The target is a DUF3558 domain-containing protein from a Cyclobacteriaceae bacterium.

Target sequence: MNRYTHSFIVLITLGLVACSSKQESTVETATPSKEVDTETLKANLKSQVCAFLTIAEVATITGIAEEMGSVSGYDGTTGHYCSYNWNDFGKEIKFAYVFSTFGNIEKVAESLAMFKASDSLEPVTLNVGEKAAFWGEGNSRLSVFYTDVQLYVDMLKTDFTDKKSIAIKIVEKALE

Starting binder sequence: MKKEDKKIEKEVKKQIRLAKKYEDNIEVRFLIDQIKFFWPLVKKFRKSGNDKMAEVAKKRAKELLKILKKAVKDLKKKK

Structure prediction before any mutation:
């Protein structure tokens, strides 16, 4: 009974409905682009960073078969990390929430100022309530800045020709 | 370039090289990438006369380096 209540295959369909219901409530609450973006993000990321973006969703974005991949999370001293891995294809995508050891308001503002001052990064717009976003750390990373948190997607261990587009879709999907 | 900065640059290169053995750990990879981002900014800011931001970038890179060294040390204990 708990397995069908959790229903992993049905979760793709019924889970989207449940996630849509939860996200609809969160989106309605997070309409202002101010503090709600970061406080809601921090609360949700502290519980399960890999729950923001399932292996099925990453598979849809990348076109790689879901059943060939795996997902693992890691709670580190500098953030919460999620790895989506297709070892048979030598690909790994990392999604990270970088918090409090770097992510207090002052440290995030310092990092943002350094990113803006760098001439090797491409500014991008995602329309997910971000203060700023940049592509191009080693032509493989998307960094997204809010008031007191930085997110990133790392595509270094991939060979996609459209890494930037994939990274953008990942952040957009995770924050729906 | 300041004499202290040259010493830190050598330490950065050494610690990144040592940490690459543990790149299967996602936090180690994150730390390496962030150090590789912030450390070169020290030179850029000094060349542009922005010593204030050069010191900020240096402080951040040193903090990250300290965290990286601890993470590597902890991973070595598991061997």
């Amino acid at each position: 009974m708990n397995r069908y209540t959790h229903s992993f295959i049905v979760l793709i369909t019924l889970g989207l409905v449940a996630c849509s219901s939860k996200q609809e409530s969160t989106v309605e609450t997070a309409t202002p682009s101010k503090e709600v973006d970061t406080e809601t993000l921090k609360a949700n990321l502290k519980s399960q960073v890999c729950a923001f973006l399932t292996i099925a969703e990453v598979a849809t974005i990348t076109g790689i078969a879901e059943e060939m991949g795996s997902v693992s999370g890691y709670d580190g001293t500098t953030g919460h990390y999620c790895s989506y891995n297709w070892n048979d294809f030598g690909k790994e995508i990392k999604f990270a929430y970088v918090f409090s050891t770097f992510g207090n308001i002052e440290k995030v503002a310092e990092s943002l100022a350094m990113f803006k001052a760098s001439d090797s990064l491409e500014p991008v717009t995602l329309n997910v309530g971000e203060k700023a976003a940049f592509w191009g750390e080693g032509n493989s990373r998307l960094s997204v800045f809010y008031t007191d948190v930085q997110l990133y997607v790392d595509m270094l261990k991939t060979d996609f020709t459209d890494k930037k587009s994939i990274a953008i879709k990942i952040v957009e999907k995770a924050l729906e | 370039m300041k004499k202290e900065d040259k010493k830190i640059e050598k330490e950065v290169k050494k610690q990144i090289r040592l940490a690459k053995k543990y790149e299967d750990n996602i936090e180690v990879r994150f730390l390496i990438d962030q150090i590789k981002f912030f450390w070169p900014l020290v030179k850029k800011f000094r060349k542009s006369g922005n010593d204030k931001m050069a010191e900020v970038a240096k402080k951040r890179a040193k903090e990250l380096l300290k965290i990286l060294k601890k993470a590597v040390k902890d991973l070595k204990k598991k061997k």

All structures and outcomes here are computed predictions, untested by experiment.

## Round 1

In the binder's second helix, Phe30 rests against target Thr78, Tyr81, Val98 and Tyr152, and Phe38 against target Ser111 and Met114. What do F30M and F38L do?

Predicted affinity falls. The binder shifts, Met30 only grazes target Arg141, Asp154 and Leu156, and Leu38 hardly reaches Met114. Flat rings probably fill these sites better than aliphatic chains.

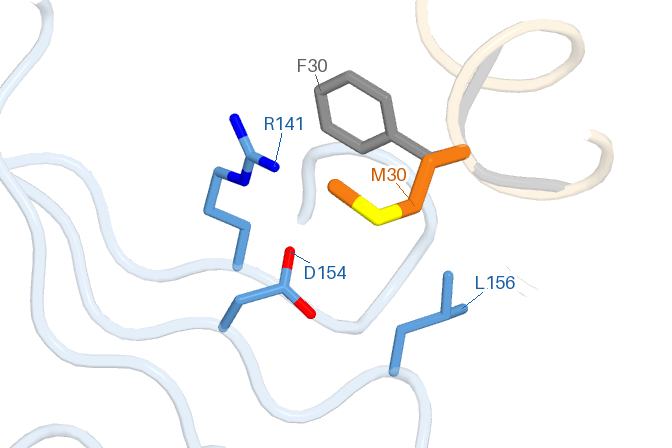
F30M near target Arg141, Asp154 and Leu156, with the old side chain gray, the new one orange and target residues blue. In every panel, a dashed line is a polar contact in that particular model; the text follows the consensus of the predictions, so the two can differ.

## Round 2

Binder Ile26 and Glu27 lie against target Tyr74 and Tyr81, with Glu27 hydrogen-bonding to target Thr77 and Thr78. In the third helix, binder Val56 touches target Glu110, and binder Arg60 forms a salt bridge to it. How do I26Y, E27Q, V56Y and R60G fare?

They are strongly disfavored by the calculation, which finds no reliable placement for the binder. Glycine removes the salt bridge and tends to destabilize helices, but no substitution can be blamed individually.

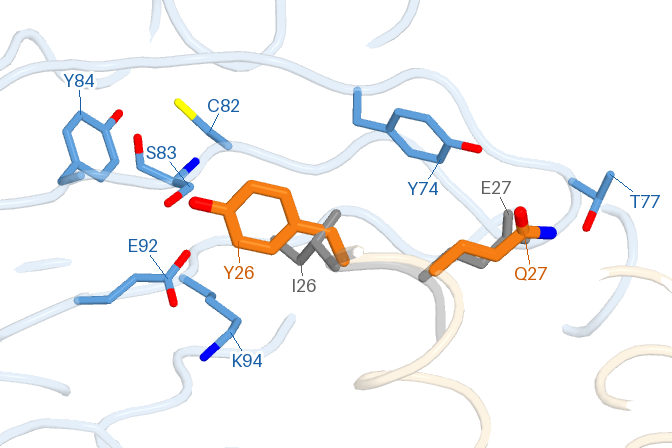
I26Y and E27Q, overlaid on the earlier pose, near target Tyr74, Thr77 and Lys94.

## Round 3

Glu63, in the binder's third helix, forms a salt bridge with target Lys107. What follows from E63R?

The variant is expected to be a weaker binder. Arg63 finds no lasting partner, and the binder moves, breaking its Asp33 away from target Arg141. Lys107 probably prefers an opposite charge nearby.

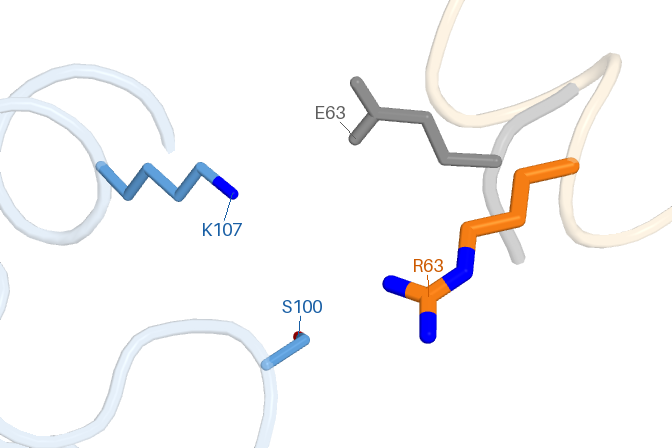
E63R beside target Ser100 and Lys107.

## Round 4

The binder's loop residue Asn25 brushes target Tyr74, and its Phe30 sits against target Tyr81 and Tyr152. Binder Leu41 touches target Met114, which binder Ala57 just reaches. What about N25Q, F30A, L41W and A57M?

Predicted affinity falls steeply, and no dependable complex emerges. Alanine may leave a hollow at position 30, while tryptophan and methionine may crowd Met114.

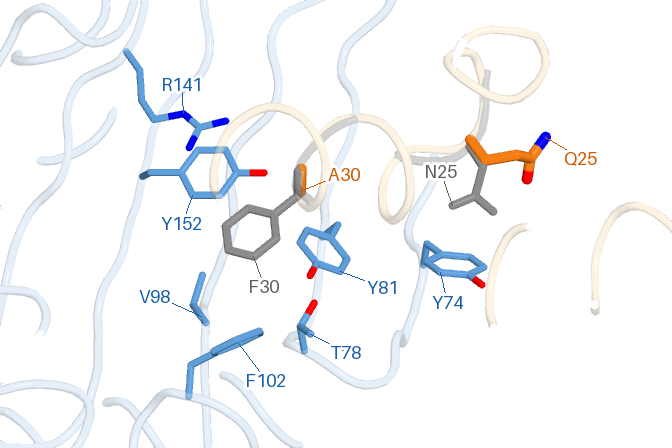
F30A and N25Q, overlaid on the earlier pose, near target Tyr74, Tyr81 and Tyr152.

## Round 5

Along the binder's second helix, Phe30 meets target Tyr81 and Tyr152, Asp33 pairs with target Arg141, Gln34 skims that arginine, and Lys44 pairs with target Asp119. How do F30H, D33G, Q34E and K44R compare?

Predicted affinity is about unchanged, and the starting design stays. His30 keeps both tyrosine contacts and hydrogen-bonds to Tyr152. Glu34 takes over the Arg141 salt bridge, while Arg44 scarcely reaches Asp119. Gains and losses may cancel.

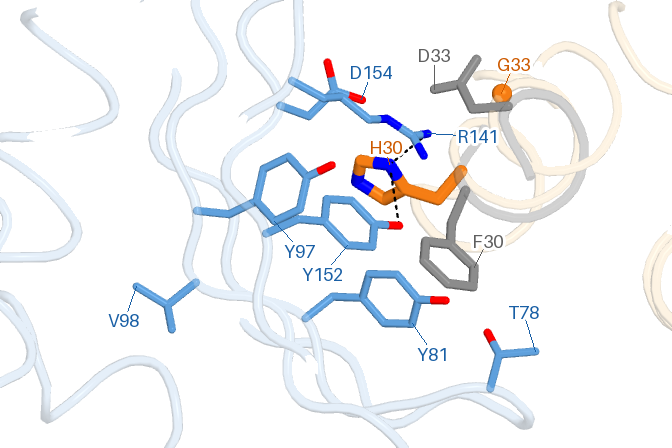
F30H and D33G near target Tyr81, Arg141 and Tyr152.

## Round 6

Val56, in the binder's third helix, leans on target Glu110. What does V56L do?

It is expected to enhance affinity, and this becomes the working design. Leu56 keeps Glu110 and also reaches target Met114, as binder Met53 now does. The longer side chain probably covers more of this hydrophobic surface, and leucine suits helices better than valine.

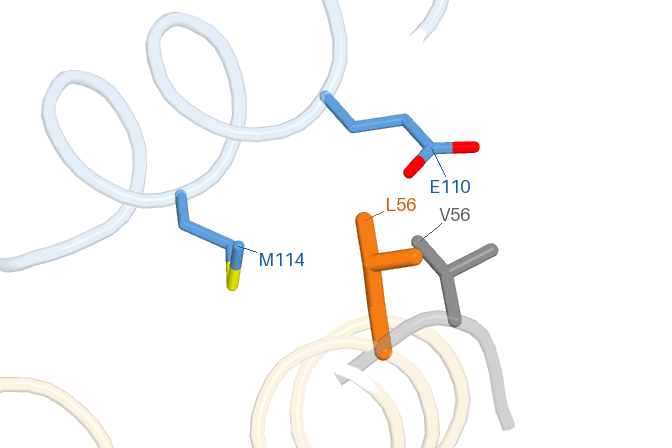
V56L beside target Glu110 and Met114.

## Round 7

Binder Glu27 hydrogen-bonds to target Thr77 and Thr78, and binder Gln34 skims target Phe102. The binder's Phe45 and Leu56 both contact target Met114. What comes of E27D, Q34L, F45W and L56I?

Together they are expected to hurt. Leu34 gains target Phe115 and Trp45 keeps its predecessor's contacts, but the binder shifts. Asp27 holds the threonines yet loses target Tyr74 and Tyr81, and Ile56 loses Met114. Reduced reach at 27 and 56 is a plausible cause.

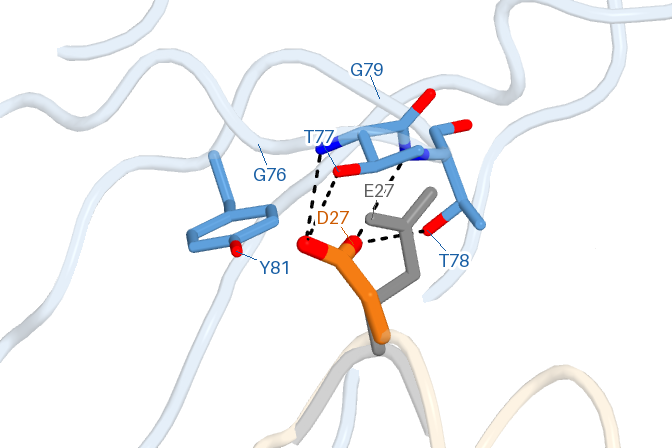
E27D near target Thr77, Thr78 and Tyr81, with the old binder overlaid on the new pose.

## Round 8

Binder Ile26 touches target Tyr74 and Tyr81, binder Arg29 pairs with target Glu92, and binder Asp33 lies against target Arg141. Binder Lys59 sits near the like charge of target Lys107. How do I26G, R29I, D33Q and K59V fare?

They are expected to reduce affinity. Ile29 finds target Leu156, but Gly26 loses both tyrosines, Gln33 makes only glancing contacts, and Val59 makes no stable ones. The binder slides, perhaps because position 26 no longer anchors it.

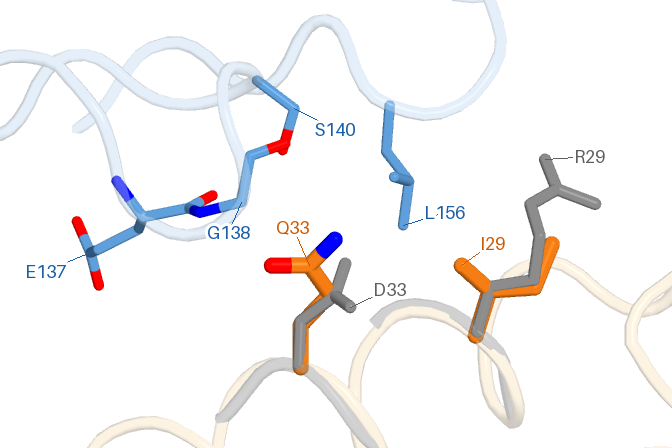
D33Q and R29I near target Glu137 and Leu156, with the old binder overlaid on the new pose.

## Round 9

In the binder's second helix, Arg29 forms a salt bridge with target Glu92, while Ser48 has no regular partner. What is the effect of R29Q and S48K?

Predicted affinity rises, and both join the working design. Gln29 hydrogen-bonds to target Lys94, whose charge may have repelled the arginine. Lys48 reaches target Asp119 with a salt bridge and hydrogen-bonds to the backbone of target Ala117. Either substitution could supply the gain.

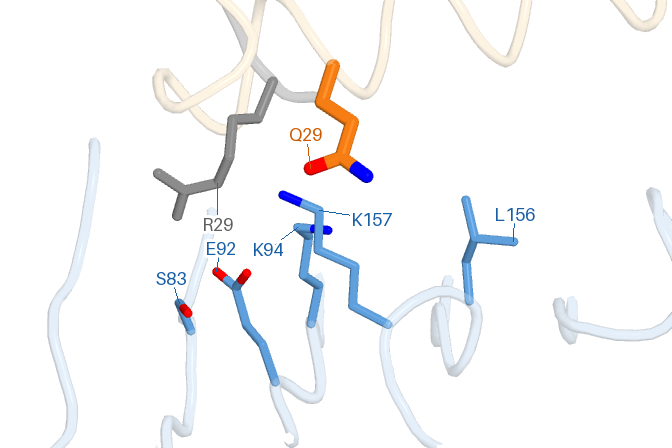
R29Q near target Glu92, Lys94 and Lys157.

## Round 10

Binder Ile26 nestles against target Tyr74 and Tyr81. The binder's Gln29, Lys48 and Arg60 make polar links to target Lys94, Asp119 and Glu110, respectively. What happens with I26D, Q29D, K48N and R60G?

The variant is expected to be a much weaker binder. It shifts, and although Asp29 pairs with Lys94, Asp26 lands near the like charge of target Glu92. Asn48 and Gly60 lose their hold on the target, and those missing salt bridges probably add to the cost.

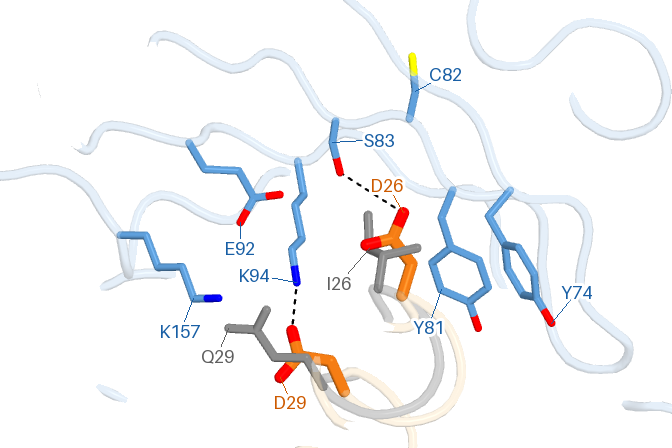
I26D and Q29D near target Tyr74, Glu92 and Lys94.

## Round 11

Binder Glu27 hydrogen-bonds to target Thr77 and Thr78, and binder Gln34 to target Glu137. The binder's Lys59 lies near target Lys107, which pairs with binder Glu63. What do E27S, Q34I, K59H and E63Y do?

They are expected to hurt badly. The binder settles in another arrangement, with Ile34 against target Glu137 and Gly138, and the other three new residues disengaged. Losing both glutamates likely frees two anchoring points.

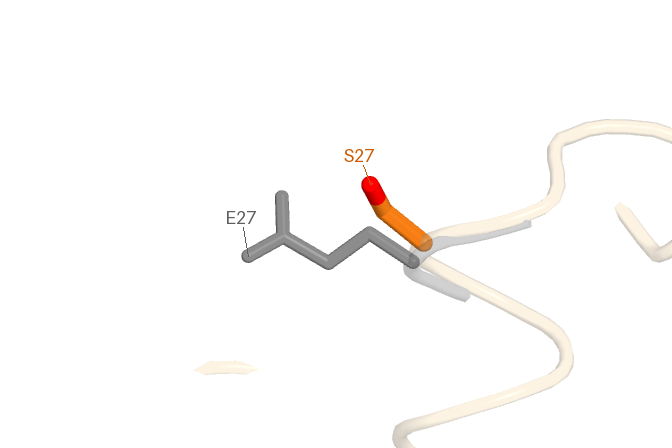
E27S, with the old binder overlaid on the new pose and no target residue close enough to draw.

## Round 12

Binder Asn25 hydrogen-bonds to target Tyr74, while the binder's Phe38, Phe45 and Leu56 surround target Met114. How do N25L, F38T, F45Y and L56F turn out?

The calculation strongly disfavors them and cannot place the binder with any certainty. Threonine's small size at 38 or extra bulk at 45 and 56 might spoil the fit around Met114.

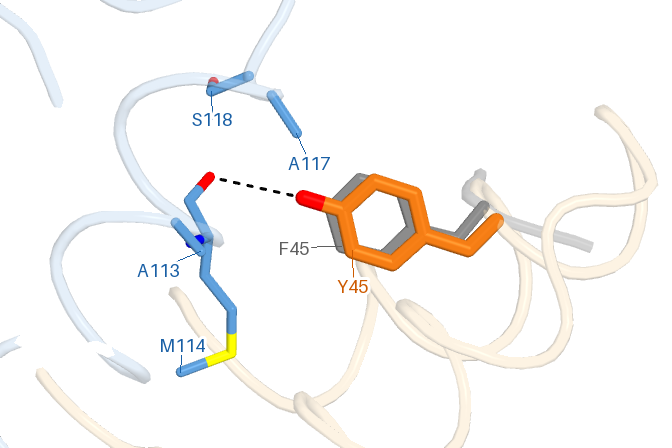
F45Y near target Ala113, Met114, Ala117 and Ser118.

## Round 13

Leu41, in the binder's second helix, now rests against target Ser118. What does L41F do?

Predicted affinity drops sharply. Phe41 still touches Ser118, so the contacts do not explain the loss. The site may have too little room for a rigid ring.

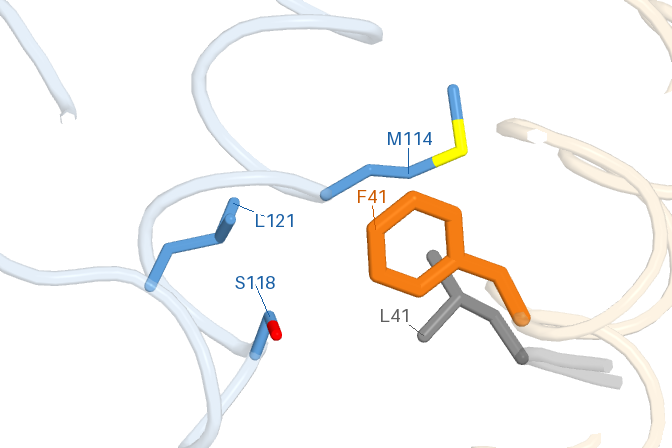
L41F near target Met114, Ser118 and Leu121.

## Round 14

Binder Phe37 contacts target Phe115, Leu121 and Glu137, and neighboring binder Phe38 contacts target Met114 and Phe115. What about F37L and F38Y?

The pair is expected to reduce affinity. Tyr38 keeps its contacts and adds a hydrogen bond to target Ser111, but Leu37 retains only Phe115. The smaller side chain may underfill its site, though burying the tyrosine hydroxyl could also carry a cost.

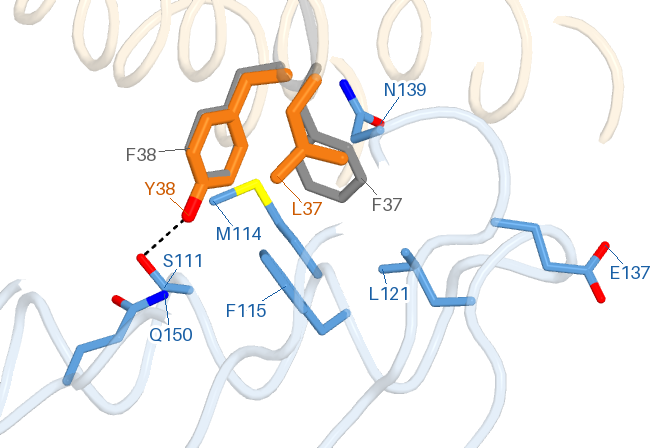
F37L and F38Y near target Ser111, Phe115 and Leu121.

## Round 15

Binder Ile26 touches target Tyr74, Tyr81, Ser83 and Lys94, and binder Phe30 touches target Tyr81, Val98 and Tyr152. Asp51 and Ala61, in the binder's third helix, lack regular target partners. How do I26L, F30H, D51K and A61V fare?

This variant is expected to be a stronger binder and becomes the working design. Leu26 trades Lys94 for target Gly73 and Cys82. His30 stays against Tyr81 and Tyr152 and hydrogen-bonds to Tyr152 and target Arg141, suggesting that a polar ring suits this partly polar site. Lys51 and Val61 remain away from the target, and no single substitution can be credited.

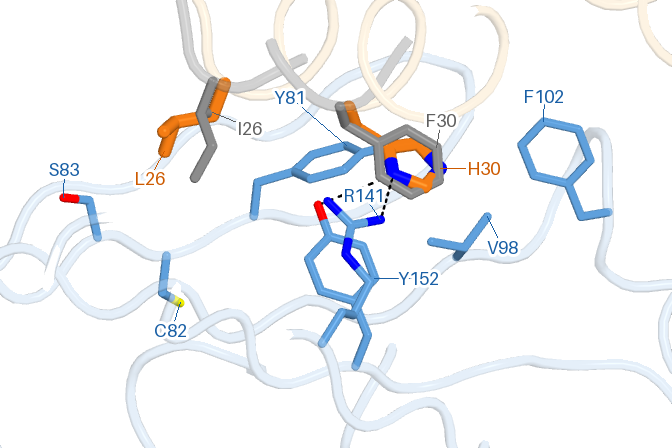
I26L and F30H near target Tyr81, Arg141 and Tyr152.

## Round 16

Val12, in the binder's first helix, makes no lasting contact with the target. What does V12I do?

Predicted affinity is essentially level, so the working design stays. Ile12 is also off the interface, which probably explains why the extra carbon matters little.

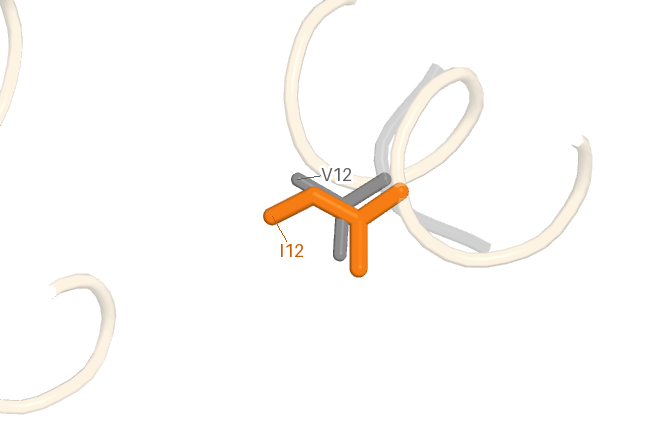
V12I, with no target residue close enough to draw.

## What the target wants

The best design comes from round 15 and carries I26L, R29Q, F30H, S48K, D51K, V56L and A61V. It is expected to be a much stronger binder than the start, and its interface is predicted with confidence.

Final binder sequence: MKKEDKKIEKEVKKQIRLAKKYEDNLEVQHLIDQIKFFWPLVKKFRKKGNKKMAELAKKRVKELLKILKKAVKDLKKKK

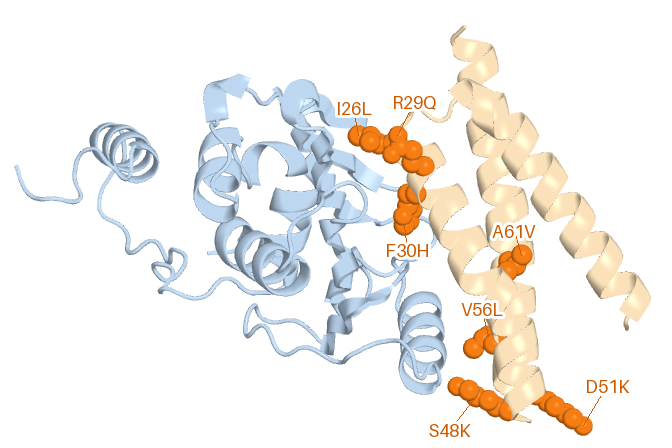
The final complex, with the target pale blue, the binder pale orange and side chains that differ from the start as orange spheres.

The predictions favor an interface carried by the binder's second and third helices. At the target's Tyr74 and Tyr81, they favor a branched hydrophobic residue at binder position 26, a glutamate at 27 that also bonds to the Thr77–Thr78 loop, and a ring at 30, where histidine adds hydrogen bonds. Around target Met114 and Phe115, they favor phenylalanines at 37 and 38 and leucine at 56, with leucine at 41 and phenylalanine at 45 nearby.

The favored polar pairings are binder Gln29 with target Lys94, binder Lys48 with target Asp119, binder Arg60 with target Glu110, and binder Glu63 with target Lys107.

The clearest things to avoid, each tested alone, are phenylalanine at 41 and a positive arginine at 63. Very small residues at 26, 27, 30 or 60 and aromatic ones at 56 also appear disfavored, although they were tried only alongside other substitutions.